Nanobody substitutions against ribosomal protein L7ae

The target was 50S ribosomal protein L7ae from a Bacillota bacterium.

Target sequence: MDDRLLQFLGIAWRARAMIVGEYPCLSAIRAGRGSLLILAQDASANTADRLQAAANYRSIPCIVTRSKAQLGRAIGQNQRVALLVTDRNFARKLEELARE

Starting nanobody (numbered sequentially, like the target): QVQLVESGGGSVQPGESLRLSCQASGRSLDWFPVAWYRQAPGKQRELVARITSDDDTEYGDSAWGRFTISRDNTRNTVYLQMTSLNVEDTAVYYCNGLALSEDDPLDYYEYWGRGTQVTVSS

This is the structural model for those sequences.
Amino acid sequence: MDDRLLQFLGIAWRARAMIVGEYPCLSAIRAGRGSLLILAQDASANTADRLQAAANYRSIPCIVTRSKAQLGRAIGQNQRVALLVTDRNFARKLEELARE
Amino acid sequence: QVQLVESGGGSVQPGESLRLSCQASGRSLDWFPVAWYRQAPGKQRELVARITSDDDTEYGDSAWGRFTISRDNTRNTVYLQMTSLNVEDTAVYYCNGLALSEDDPLDYYEYWGRGTQVTVSS
Repeated sequence: MDDRLLQFLGIAWRARAMIVGEYPCLSAIRAGRGSLLILAQDASANTADRLQAAANYRSIPCIVTRSKAQLGRAIGQNQRVALLVTDRNFARKLEELARE
Repeated sequence: QVQLVESGGGSVQPGESLRLSCQASGRSLDWFPVAWYRQAPGKQRELVARITSDDDTEYGDSAWGRFTISRDNTRNTVYLQMTSLNVEDTAVYYCNGLALSEDDPLDYYEYWGRGTQVTVSS
């Protein structure tokens, strides 16, 4: 399956340009870190609301895409509800890929 | 076409400080994440520190609280300031960069420096 967005997430993970997981992402966003939040489509309403509110307060864009299983698999892990991209060049490319 | 060149390694006594430099040519360092890794004899290579284009930093467990990574874009150089060195810090330190291709976003280039030896002994 050729999913270019998921493949690129794997590259961002290898580059260490990513924070993974709900609590680590929320903590980092609240500290003013991050360039792009990736949120799974099947996140619970409470999780999605909390992360999106934090990102919005910090003016960090958010993309809601793919399932928790897909996001986890893209970085060689179990299900992941949230990924935070911490490099602006990687974030820009992800936004481009999300519009494909 | 990108080269990463480390410098600043050497022999020091426990408790002393040392600053490593990683200078890039061919491409600006604010274009991609840069990391310092180290490898001691008989051990696997481990992350020491990483800095992104946004100046976001990450430190490995062994470096926490003692080392600082920074970037000087005017000199196109990433530094690793190491303090309170101990014998467990003896290793070859490598500079690493992972730059995206300008053509296909799924293509990337990974660059490694030759390494610089740091030796801590009395």

The structures and binding effects described here were all computed, and none was measured.

Design 1, D104E + P105Y, was far less likely to bind than the starting baseline, by the model. In the nanobody's CDR3, Asp104 had formed a salt bridge with target Arg4, and Pro105 had rested against target Phe8 and Leu97. The variant could not be placed reliably on the target, so its contacts were unknown. Glutamate keeps the charge but moves it outward, while tyrosine replaces a small, rigid residue with a bulky one, and either could have disturbed the loop.

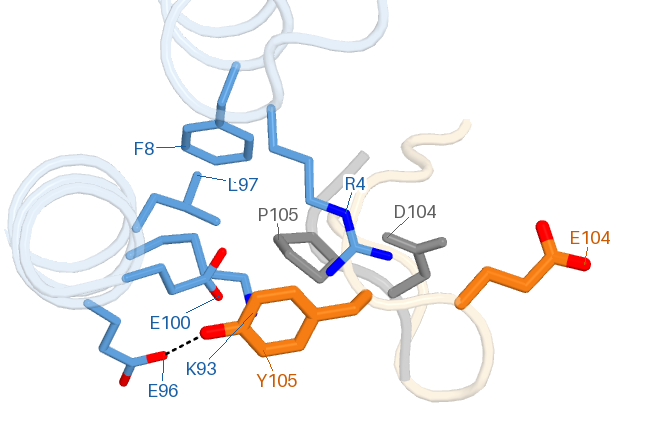
D104E + P105Y near target Arg4, Phe8 and Leu97, with old side chains in gray, new ones in orange and target residues in blue. Dashes in these pictures mark polar contacts in a single prediction; the text counts only contacts that most of the models share.

Design 2 carried P33F + T52L and was predicted to impair binding severely. Pro33 in CDR1 had sat against target Asp87 and Phe90. Thr52 in CDR2 had touched target Thr86 and Asp87 and hydrogen-bonded to the Thr86 backbone. No dependable complex emerged for the variant. Both replacements are larger and leucine has no hydroxyl, so crowding around target Asp87 or a lost hydrogen bond may have been responsible.

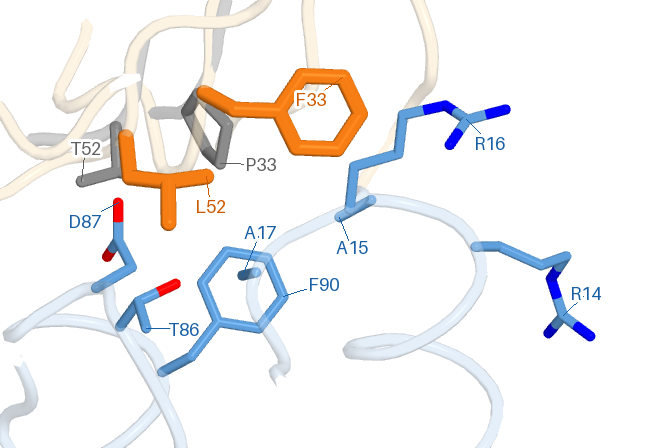
P33F + T52L laid onto the baseline's pose, near target Thr86, Asp87 and Phe90.

With D54G + Y108I, design 3 showed a large predicted loss. Asp54 in CDR2 had made a salt bridge with target Arg88 and hydrogen bonds to target Ser35 and the Arg88 backbone, whereas glycine only grazed that region. In CDR3, isoleucine kept Tyr108's contact with target Ile11 but not its hydrogen bond to target Arg14. The nanobody's Ser53 picked up bonds to the target backbone, which apparently did not make up for removing polar side chains at both sites.

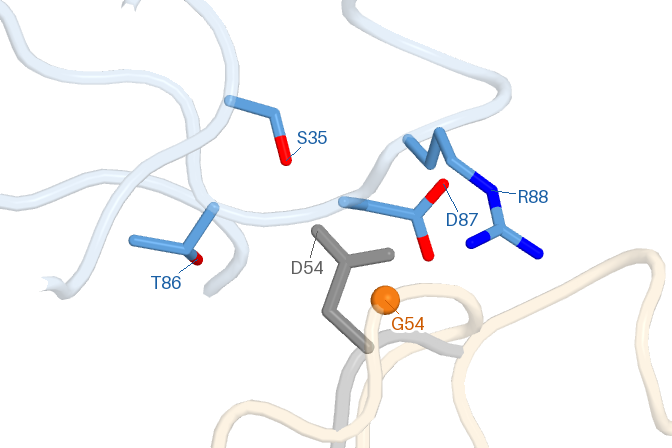
D54G beside target Ser35, Thr86, Asp87 and Arg88.

Predicted binding was also much weaker for design 4, D104E + Y108M, and the model found no trustworthy arrangement of the two proteins. The substitutions altered the CDR3 residues that had engaged target Arg4, Ile11 and Arg14. Methionine is hydrophobic but lacks tyrosine's flat ring and hydroxyl. D104E had now featured in two large predicted losses, which cast suspicion on it, although it had a partner each time.

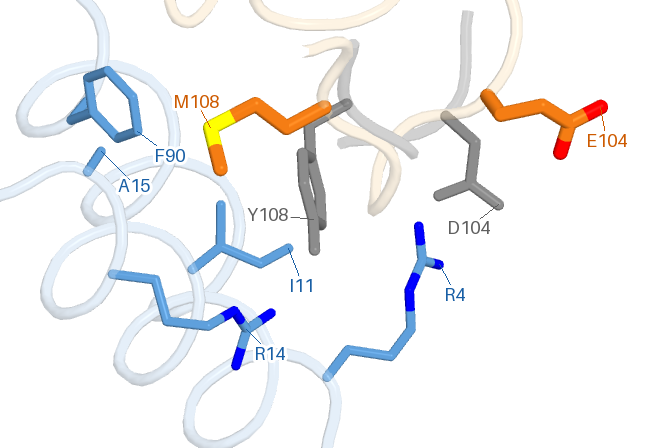
D104E + Y108M near target Arg4, Ile11 and Arg14.

Design 5 combined L98I + E102D, both in CDR3, and was predicted to improve binding. Ile98 lay against target Arg14 and Ala15 just as leucine had, and neither acid at position 102 made a lasting contact with the target. The contacts therefore did not explain the result. Both substitutions were carried forward as the new baseline.

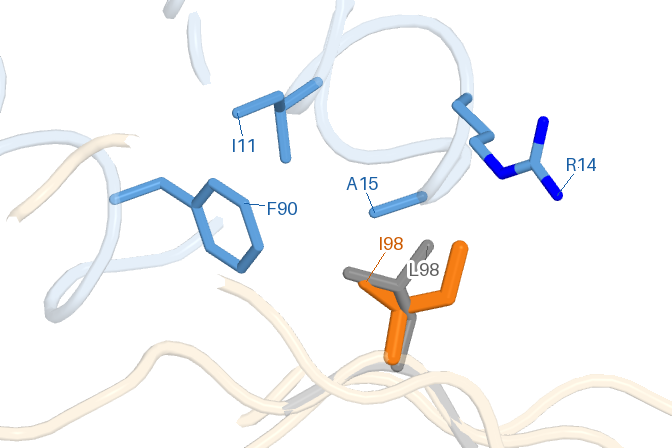
L98I beside target Ile11, Arg14, Ala15 and Phe90.

P33I + D54N made design 6 more likely to bind, by the model. Ile33 retained proline's contacts with target Asp87 and Phe90 and also reached target Ala17. Asn54 gave up the salt bridge with target Arg88 but kept the hydrogen bonds to Ser35 and the Arg88 backbone, suggesting that the charge was dispensable. The nanobody's Asp56 drew closer to target Arg33 and Gly34, while framework residues Tyr37 and Leu47 lost contact with target Arg16. A fuller hydrophobic fit at position 33 may have helped, though its share could not be separated. This design became the baseline.

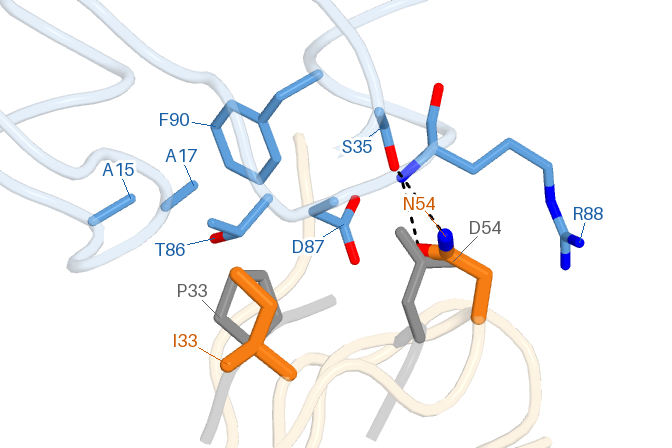
P33I + D54N among target Ala17, Ser35, Asp87, Arg88 and Phe90.

In design 7, T52N + I98R was expected to hurt. Asn52 preserved the hydrogen bond to the backbone of target Thr86 and still touched Asp87, but lost threonine's close fit against Thr86. Arg98 stayed in contact with target Ala15 while bringing a positive charge near target Arg16. That repulsion was a plausible cost, as was the loss of the hydrogen bond between the nanobody's Ser53 and target Asn89.

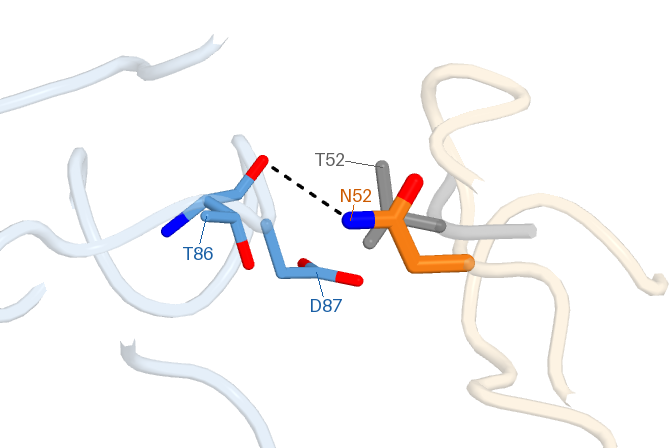
T52N beside target Thr86 and Asp87.

Design 8 introduced R50N + D56N in CDR2 and gave a predicted loss. Arg50 had sat close to the like-charged target Arg16, and asparagine replaced that pairing with hydrogen bonds, which looked favorable in itself. Asn56 bonded to the backbone of target Gly34 and Thr86 but gave up aspartate's salt bridge and close contact with target Arg33. Losing Arg33 may have outweighed any benefit at position 50.

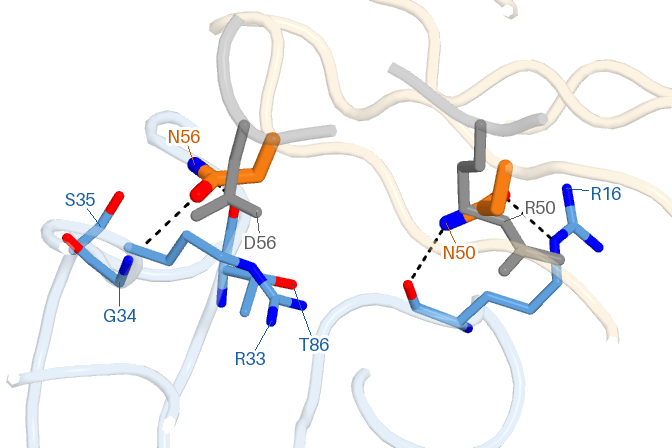
R50N + D56N near target Arg16, Arg33, Gly34 and Thr86.

For design 9, P105V + Y108Q, predicted binding was weaker than the baseline's. Pro105 by then only brushed target Arg4, Phe8 and Lys93, and valine made no persistent contact. Tyr108 had covered target Ile11, Arg14 and Ala15, but glutamine held none of them. Since the ring had far more contact to lose, its removal was the likelier cause.

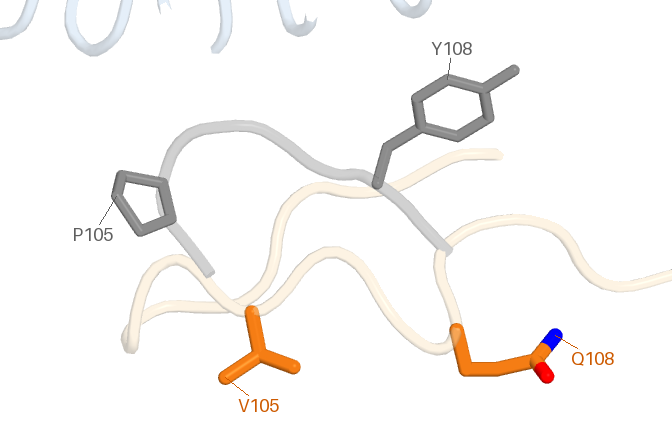
P105V + Y108Q with the baseline nanobody laid onto the variant's pose, where no target residue was close enough to draw.

Design 10, S53L + L100Q, was predicted to impair binding heavily. Ser53 in CDR2 had hydrogen-bonded to target Asp87 and Asn89, and Leu100 in CDR3 had nestled against target Phe8, Asn89 and Phe90. The variant's position on the target was too uncertain to interpret. The pair put a hydrophobic side chain among polar partners and a polar one against aromatic rings, and either mismatch could have been costly.

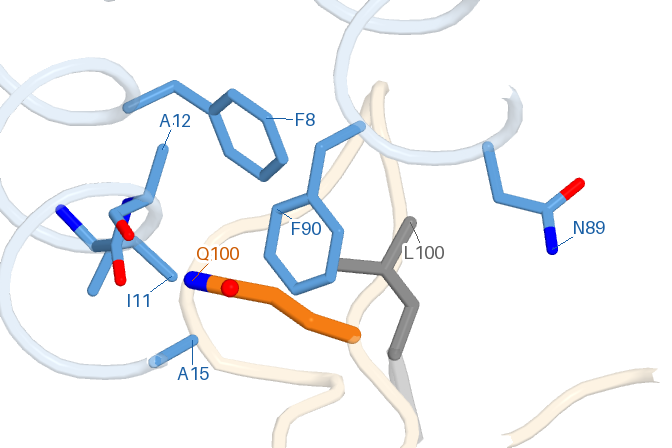
L100Q laid onto the baseline's pose, near target Phe8, Ile11, Asn89 and Phe90.

N54G + D107E left design 11 less likely to bind, by the model. Glycine lost Asn54's hydrogen bonds to target Ser35 and the Arg88 backbone, although the neighboring Ser53 gained bonds to the backbone of target Arg88 and Asn89. CDR3 position 107 had only marginal contact with target Ile11 as either acid. The visible loss was thus at position 54, but an indirect effect of Glu107 remained possible.

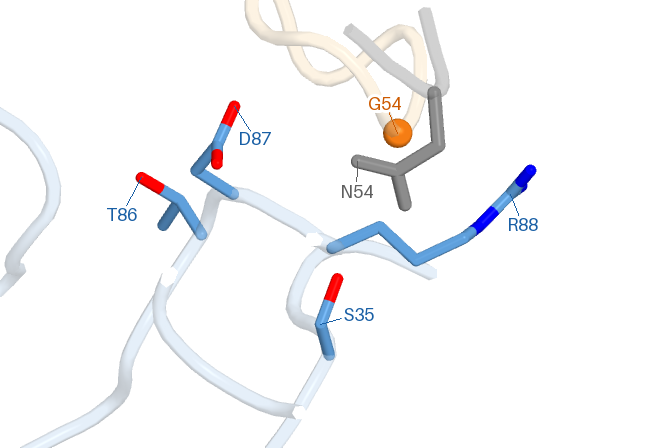
N54G near target Ser35, Thr86, Asp87 and Arg88.

Design 12 paired D56H + L106F, a combination expected to hurt. His56 still touched target Arg33 and bonded to the Gly34 backbone, but the salt bridge disappeared, along with the bond from the nanobody's Thr52 to target Thr86. In CDR3, Phe106 added target Arg4 and Leu97 to leucine's contacts with Gln7 and Phe8. The wider contact did not bring a net predicted gain, perhaps because the acid at position 56 mattered more.

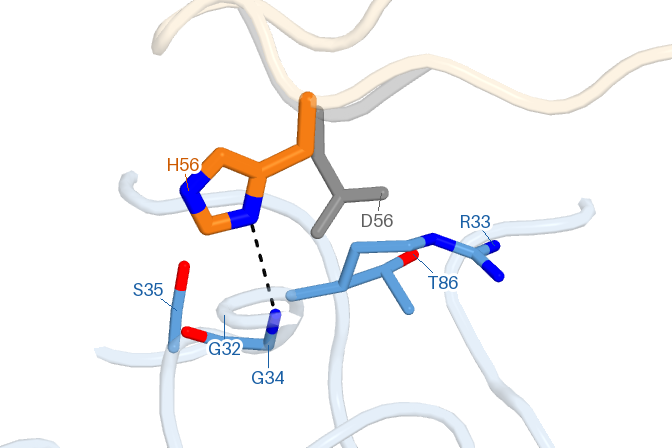
D56H beside target Arg33, Gly34 and Thr86.

A large predicted loss followed S53D + Y108N in design 13, for which no binding mode could be established. Ser53 had bonded to target Asp87, so aspartate there would probably face a like charge. Asparagine at position 108 is small and polar, a poor substitute for a ring lying across target Ile11, Arg14 and Ala15. Either problem could have accounted for the outcome.

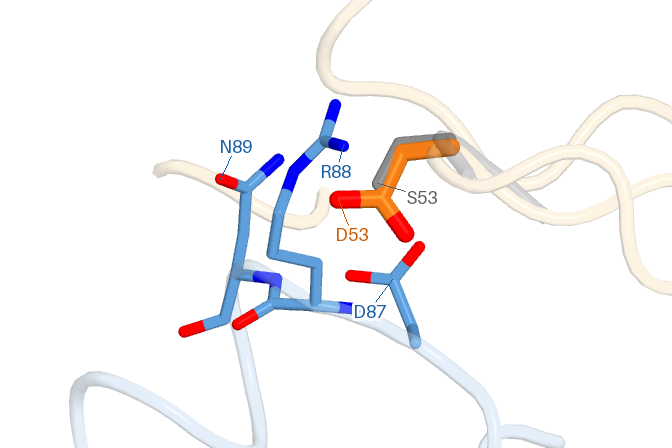
S53D laid onto the baseline's pose, near target Asp87, Arg88 and Asn89.

Design 14, N54G + I98N, left predicted binding about unchanged, and the baseline was retained. Gly54 again shed asparagine's hydrogen bonds, while the nanobody's Ser53 gained one to the backbone of target Arg88. Asn98 kept isoleucine's contact with target Ala15 and added a hydrogen bond to its backbone. That bond may have offset the loss at position 54. Alternatively, glycine cost little, and D107E had contributed to the result in design 11.

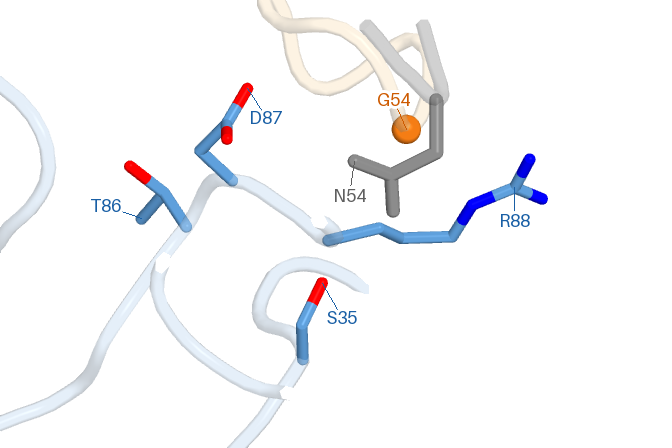
N54G with target Ser35, Asp87 and Arg88.

With V34M + P105Q, design 15 achieved a predicted gain. Neither valine nor methionine at CDR1 position 34 touched the target consistently, and Gln105 lost even proline's faint contacts. However, the adjacent Asp104 regained its salt bridge with target Arg4. In CDR1, Trp31 settled against target Asn89 while Asp30 took over the backbone hydrogen bond to it. The benefit was probably indirect, through the positioning of the loops, and could not be assigned to either substitution. Both entered the baseline.

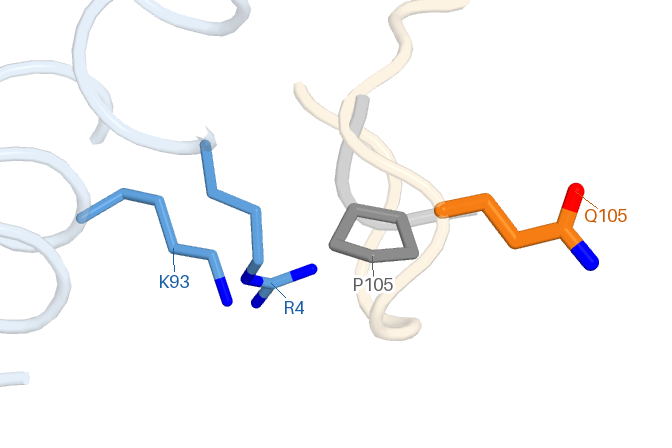
P105Q near target Arg4 and Lys93.

Design 16, D56K + D107N, had weaker predicted binding. Lysine reversed the charge that had paired with target Arg33, lost aspartate's contacts with Arg33, Gly34 and Thr86, and merely skimmed target Gly32. The nanobody's Thr52 also let go of target Thr86. Position 107 remained at the fringe of target Ile11, so the charge reversal was the more likely cause, despite a new salt bridge between the nanobody's Glu110 and target Arg16.

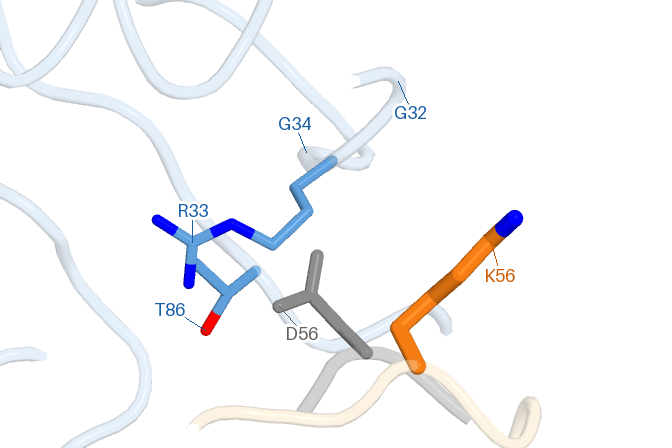
D56K near target Gly32, Arg33, Gly34 and Thr86.

Design 17 carried N54E + Y108E and was much less likely to bind, by the model, which could not settle on a placement. Glutamate may have been too long to reproduce Asn54's bonds to target Ser35 and the Arg88 backbone. At position 108 it replaced the ring over target Ile11 and Ala15 with a charge. Both sites had a target arginine nearby, but offering acids to them was evidently not enough.

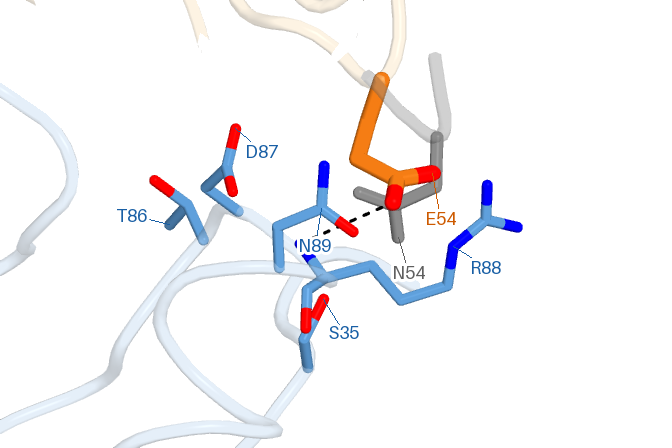
N54E near target Ser35, Asp87 and Arg88.

In design 18, D56N + D104P was predicted to impair binding sharply. Asn56 bonded to the backbone of target Gly34 and Thr86 but again lost Arg33. Pro104 made no stable contact where aspartate had formed salt bridges with target Arg4 and Lys93, and the nearby Leu106 slipped away from target Gln7. Removing charge pairs from both CDR2 and CDR3 plausibly explained the size of the effect, and proline may also have distorted the loop.

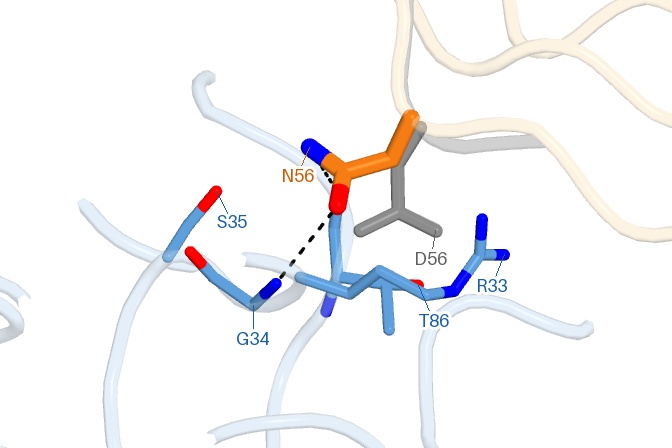
D56N beside target Arg33, Gly34, Ser35 and Thr86.

The best overall was design 15, carrying P33I + V34M + D54N + L98I + E102D + P105Q. Its predicted binding was far stronger than the starting nanobody's, and its interface was modelled with confidence.

Final nanobody: QVQLVESGGGSVQPGESLRLSCQASGRSLDWFIMAWYRQAPGKQRELVARITSNDDTEYGDSAWGRFTISRDNTRNTVYLQMTSLNVEDTAVYYCNGIALSDDDQLDYYEYWGRGTQVTVSS

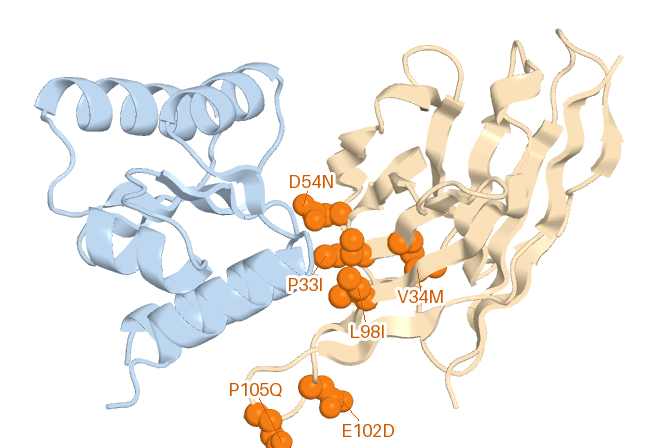
The whole final complex, with the target in pale blue, the nanobody in pale orange and the side chains that differ from the start as orange spheres.

Because substitutions always came in pairs, the preferences at individual positions were inferences. The predictions favored a binder with aspartate at position 56, facing target Arg33, and at position 104, facing target Arg4 and Lys93. Around the target's Thr86 to Asn89 stretch, they favored compact hydrogen-bonding side chains, namely Thr52, Ser53 and Asn54. Hydrophobic contact came from the nanobody's Ile33 against target Ala17 and Phe90, Leu100 against Phe8 and Phe90, Leu106 against Phe8, and Tyr108 across Ile11, Arg14 and Ala15. Position 98, beside target Ala15, appeared to accept uncharged side chains such as isoleucine or asparagine.

Every design that replaced the nanobody's Asp56, Asp104 or Tyr108 gave a predicted loss, even when the replacement was as mild as glutamate for Asp104. The predictions also argued against an aromatic ring at position 33, leucine or aspartate at 53, glutamate at 54, glutamine at 100, and an added positive charge at 98 near target Arg16.